# Design review: a minibinder against bacterial 30S ribosomal protein S5 alanine N-acetyltransferase

Target sequence: MDRVLLAPPQPEDYRQWADLRRESRAFLEPWEPVWPNDALSRAGFVRRISYQCQEWNADRSYHLMIWRTEDAALLGGIAMTNIRRGVAQAGMVGYWLGQQFTGQGYMAEALAAAIDFGFTDLGLNRIEAATMPHNEASRRLLMRAGFAEEGVASDYLKIAGEWQDHVLYGLPRRRWAPGGNTASIHTGDPDFI

Starting binder sequence: MFVYPLNGDLGRLFTEKEIKKLIKFVKEKLGKEPKVKKIGDKYKLYADLTKKDAFEIIKLINQ

Co-folded model of the target and the binder:
Amino acid sequence: MDRVLLAPPQPEDYRQWADLRRESRAFLEPWEPVWPNDALSRAGFVRRISYQCQEWNADRSYHLMIWRTEDAALLGGIAMTNIRRGVAQAGMVGYWLGQQFTGQGYMAEALAAAIDFGFTDLGLNRIEAATMPHNEASRRLLMRAGFAEEGVASDYLKIAGEWQDHVLYGLPRRRWAPGGNTASIHTGDPDFI
Amino acid sequence: MFVYPLNGDLGRLFTEKEIKKLIKFVKEKLGKEPKVKKIGDKYKLYADLTKKDAFEIIKLINQ
Repeated sequence: MDRVLLAPPQPEDYRQWADLRRESRAFLEPWEPVWPNDALSRAGFVRRISYQCQEWNADRSYHLMIWRTEDAALLGGIAMTNIRRGVAQAGMVGYWLGQQFTGQGYMAEALAAAIDFGFTDLGLNRIEAATMPHNEASRRLLMRAGFAEEGVASDYLKIAGEWQDHVLYGLPRRRWAPGGNTASIHTGDPDFI
Repeated sequence: MFVYPLNGDLGRLFTEKEIKKLIKFVKEKLGKEPKVKKIGDKYKLYADLTKKDAFEIIKLINQ
């Protein structure tokens, strides 16, 4: 039974997106860059998705919303960014989940779908991720999805106003097991950013 | 596990039985022209689908 749908954001998604972000703000902020003052404005949202459409068409990044198929609830977002072609053929995955939807396996399902998209539709050879060392749930999620830890990037991103180390993860195409479902490597793991 | 990219890809691999059902549904109920790519023993569906169309397809395959 397929529980999630990934789809590019559309202007009519604004209200659900803004409500979910606002309700989850305290949960998300420790893991994200500082939110600008207009982070939840409709005008900002519309400009951002227009920019993301341009990036998609230019093969630079691919931003998706995560929808629950049962009731069309917005669960979160997942993106394949930093697309590098040529000898690299790689991209980076990043994701967030609304606080109320954590712990139910949704992000594992969304990540499996995004990995499939990256390898089969985008033709990538490798997918990368980075997470702060103390983000234990994201680290477990990545390892269960088949990523391997590859190193530490010092002062990698400015998160919550401070430059933070990140653990780097990689998943080459040759290690990917296509056709993953809810019965893949692990069951029932919590989802989060 | 569905992806709805701008080119209408659902991002899911379908069995032969599922893809035959989906081709008929997309043509007859959605009025759109599906394209199919075989990947191993499974199939990927491409069409100019809206998000609403994708939810209808998911409901069909989950019956």

All structures and effects on binding described here were computed, not measured.

## Step 1: I39V

Following I39V, the binder was predicted to bind about as strongly as before. I39, on the binder's second strand, only grazed target T120, and the shorter valine made no consistent target contact. The lost methyl group apparently contributed little, and the starting design remained the parent.

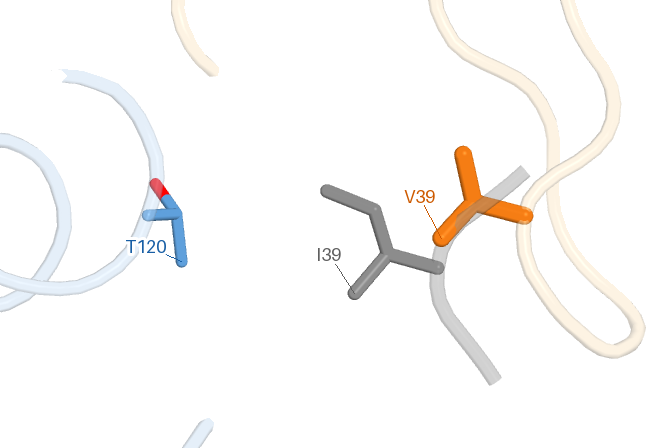
I39V near target T120, with the old side chain in gray, the new one in orange and target residues in blue. In every panel, a dashed line is a polar contact in that particular model; the discussion ignores those that don't recur across predictions.

## Step 2: I58V

Adding I58V was expected to tighten binding, and the variant became the parent. On the binder's second helix, I58 had rested against target L5 and T69, whereas valine reached only T69. Losing a contact does not explain a gain, though a smaller side chain may have let the helix settle more comfortably.

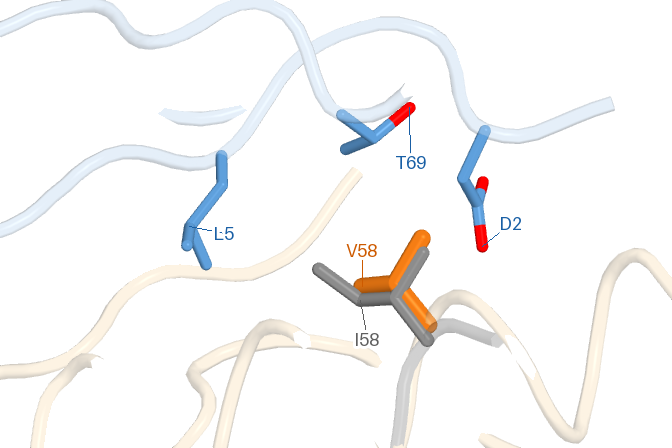
I58V with target D2, L5 and T69.

## Step 3: G11S

The G11S variant engaged the target more strongly than the parent in the prediction, and was carried forward. Glycine in this binder loop had only brushed target D116 and D121; serine formed a hydrogen bond to D121. Binder D9 also lost its unfavorable proximity to that acidic residue, so either change may have helped. Elsewhere, binder R12 stopped packing against target D2, and binder K44 lost its hydrogen bond to target T120.

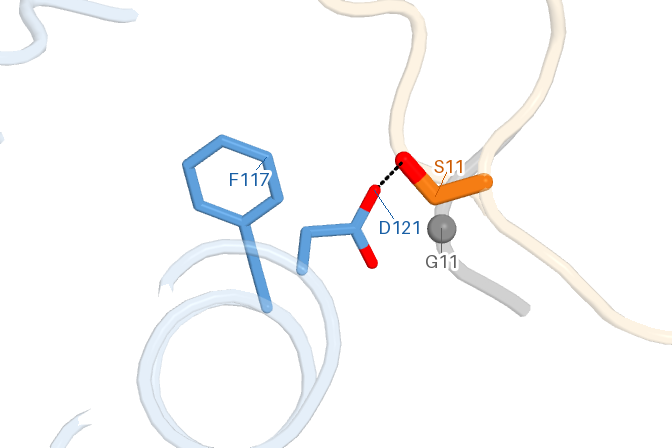
G11S with target F117 and D121.

## Step 4: L6Y

Following L6Y, modelled binding was about the same, and the parent was retained. In the loop after the binder's first strand, tyrosine met target P8, C53 and W56, just as leucine had. Other contacts shifted both ways: binder V3 and K51 gained packing with target L64 and W67, respectively, while binder M1 lost touch with target D116 and binder S11 lost its hydrogen bond. The ring seemed to offer no net advantage.

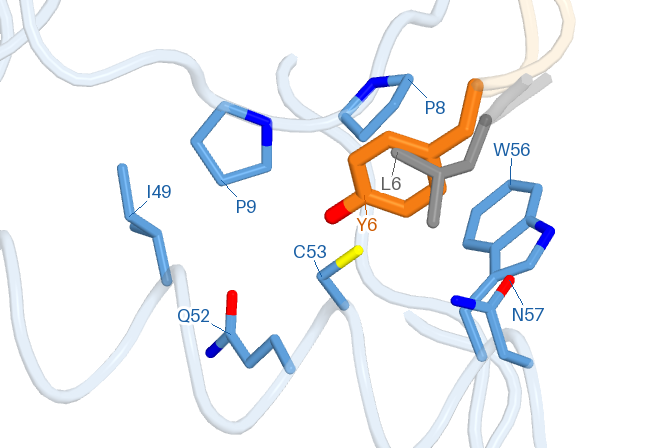
L6Y with target residues including P8, C53 and W56.

## Step 5: P5K

Adding P5K was predicted to make binding tighter, and the replacement was kept. Proline on the binder's first strand had lain against target W56 and F117. Lysine preserved that packing and added a salt bridge to target D121, probably suiting the site because its hydrocarbon stem could cover the aromatic rings while its charged tip reached the acid. Binder V3 also gained contact with target L64, although the hydrogen bond from binder S11 dropped out.

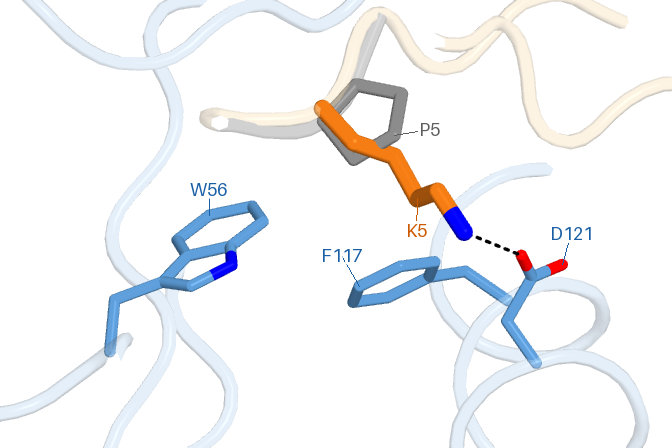
P5K with target W56, F117 and D121.

## Step 6: I39V

The I39V variant of the updated parent was computed to engage the target about as strongly as that parent, and was not adopted. Neither side chain held a stable contact with the target. As in step 1, this binder position appeared too peripheral for a small change to matter.

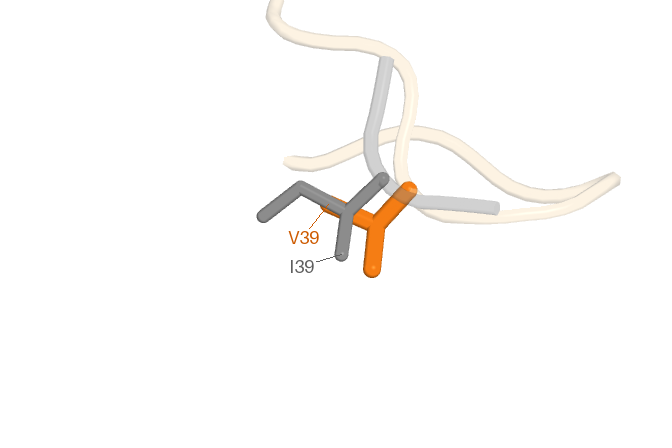
I39V, with no target residue near enough to be shown.

## Step 7: L6F

Following L6F, the binder was predicted to bind more weakly, so leucine stayed. Phenylalanine touched the same target residues, P8, C53 and W56, leaving the decline unexplained by contacts. Ring size alone was an unlikely cause, since the similarly bulky tyrosine had been tolerated.

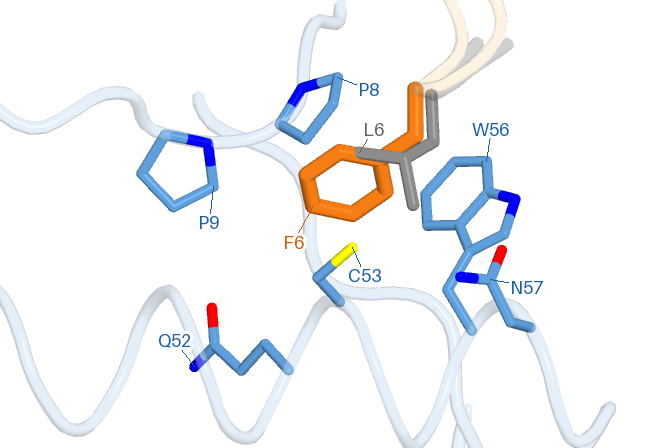
L6F with target P8, C53, W56 and their neighbors.

## Step 8: L6M

Adding L6M made no appreciable difference to expected binding, and the parent stood. Methionine took over leucine's contacts with target P8, C53 and W56. Its flexible, nonpolar chain plausibly adapted to this patch without offering anything that leucine lacked.

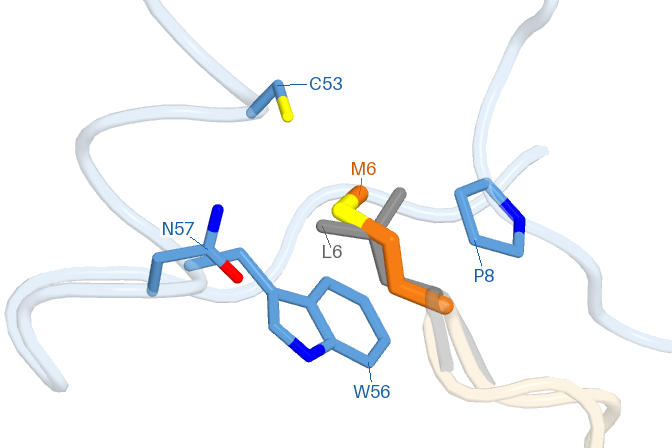
L6M with target P8, C53, W56 and N57.

## Step 9: V3I

The V3I variant engaged the target less strongly than the parent in the model, and was set aside. V3, on the binder's first strand, sat in a hydrophobic pocket formed by target L6, L64, A113 and F117. Isoleucine kept those partners, and binder S11 even regained its hydrogen bond to target D121. The contacts showed no clear cause, but the extra methyl group may have crowded a pocket that valine already filled.

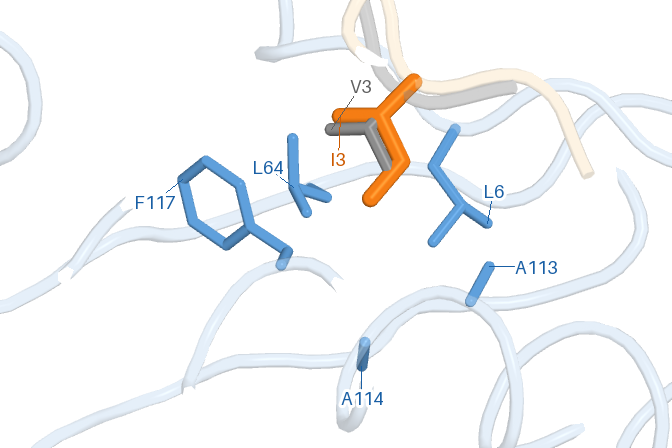
V3I with target L6, L64, A113, A114 and F117.

## Step 10: F55Y

Following F55Y, predicted binding was far weaker, and phenylalanine was retained. Both rings, projecting from the binder's second helix, lay among target L5, W67, T69 and A72. The only contact lost was between binder K51 and target Q10, which seemed too little to explain so large a drop. Tyrosine's hydroxyl may have lacked room, or been buried without a hydrogen-bonding partner.

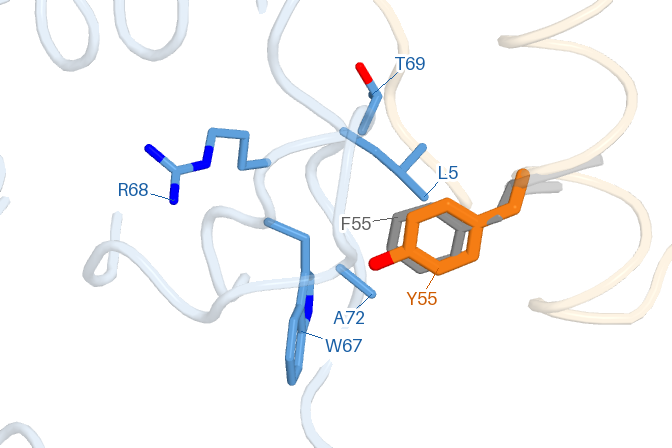
F55Y with target L5, W67, R68, T69 and A72.

## Step 11: Y4L

Adding Y4L was expected to strengthen binding, and this variant became the parent. Both residues joined the binder's first strand to target L6 through backbone hydrogen bonding, and both leaned on target A7. The contacts did not account for the gain, though leucine may have fitted more easily beside the paired strands. Binder K51 again lost contact with target Q10, suggesting that this loss had not driven the result in step 10.

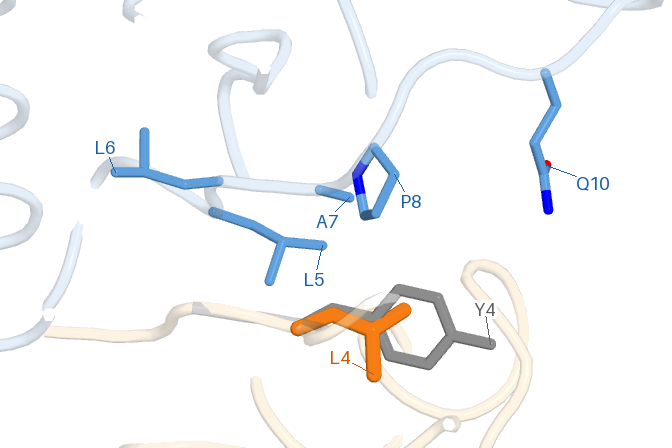
Y4L with target L5, L6, A7, P8 and Q10.

## Step 12: V3F

The V3F variant was modelled as binding less strongly than the parent, and valine stayed. Phenylalanine retained the contacts with target L6, L64, A113 and F117 and extended to target W56. Together with V3I, this suggested a pocket with limited room, where touching more of the target did not repay the added bulk.

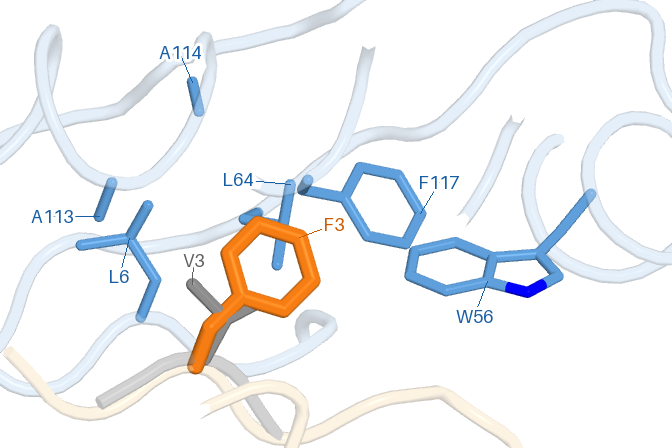
V3F with target residues including L6, W56, L64, A113 and F117.

## Step 13: F2K

Following F2K, the binder was predicted to bind far more weakly, and the replacement was dropped. F2, on the binder's first strand, had covered target D2 and L5. Lysine kept the backbone pairing with target L6, still touched D2 and formed a salt bridge with it, but no longer reached L5. A charge pair, which must compete with water, was probably a poor trade for that hydrophobic packing.

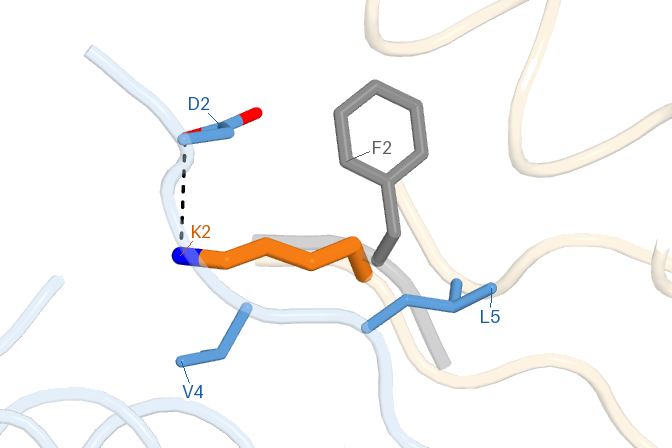
F2K with target D2, V4 and L5.

## Step 14: K51A

Adding K51A weakened computed binding, so lysine was kept. From the binder's second helix, K51 had stretched along target A7 and W67 and formed a salt bridge with target D13. Alanine lost all of this and only skimmed target L5, and a new contact between binder L4 and target P8 did not compensate. Lysine's length and charge may both have mattered, since alanine removed them together.

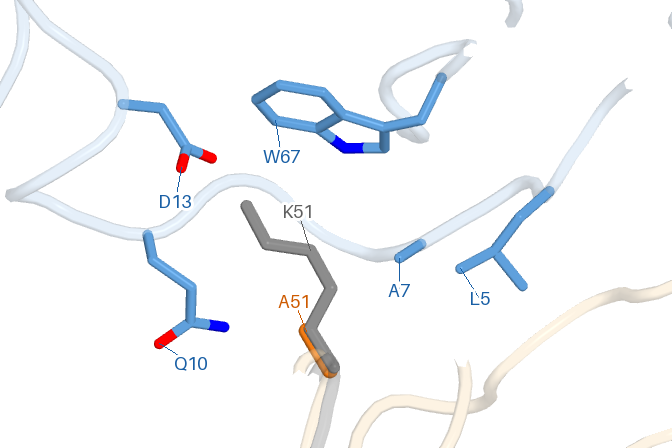
K51A with target L5, A7, Q10, D13 and W67.

## Step 15: S11E

The S11E variant was predicted to engage the target less strongly than the parent, and was not kept. In this parent, binder S11 was again hydrogen-bonded to target D121. Glutamate still touched D121 but replaced that bond with a close approach of negative charges, making repulsion the likely cause.

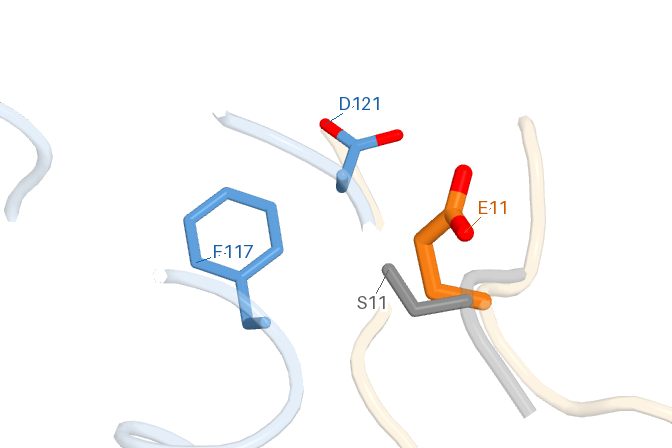
S11E with target F117 and D121.

## The final design: Y4L+P5K+G11S+I58V

The best design was the parent established in step 11, which was predicted to bind far more strongly than the starting binder. Its interface was modelled with confidence.

Final binder sequence: MFVLKLNGDLSRLFTEKEIKKLIKFVKEKLGKEPKVKKIGDKYKLYADLTKKDAFEIVKLINQ

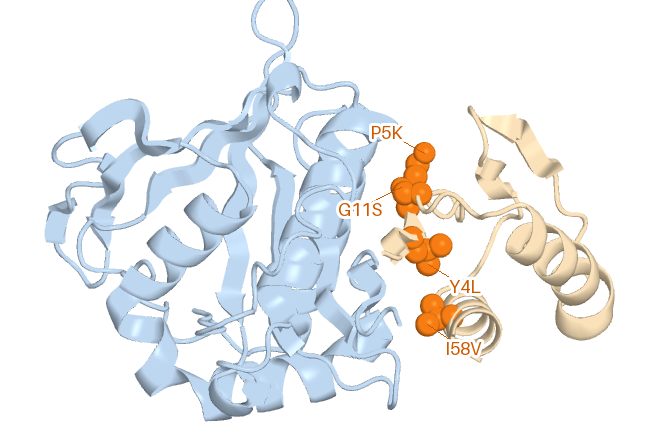
The final complex, with the target in pale blue, the binder in pale orange and the side chains changed by Y4L+P5K+G11S+I58V as orange spheres.

## What this target wants from a binder

The predictions favored a binder whose first strand paired with the backbone of target L6 and presented closely fitting side chains. On that strand, they preferred phenylalanine at position 2 against target L5, a compact valine at position 3 in the hydrophobic pocket, and leucine over tyrosine at position 4. Lysine at position 5 combined packing against target W56 and F117 with a salt bridge to target D121. Binder position 6 was more permissive, accepting leucine, methionine or tyrosine, though not phenylalanine.

On the binder's second helix, the predictions favored a long, positive residue at position 51 to reach target D13, phenylalanine at position 55 beside target L5 and W67, and valine over isoleucine at position 58. In the loop facing target D121, a small, neutral hydrogen-bond donor suited binder position 11. Isoleucine and valine were interchangeable at binder position 39.

The changes to avoid in the binder were extra bulk at position 3, negative charge at position 11 and truncation at position 51. The largest predicted losses came from adding charge at F2 or a hydroxyl at F55, so the nonpolar rings around target L5 appeared the most important side chains to preserve.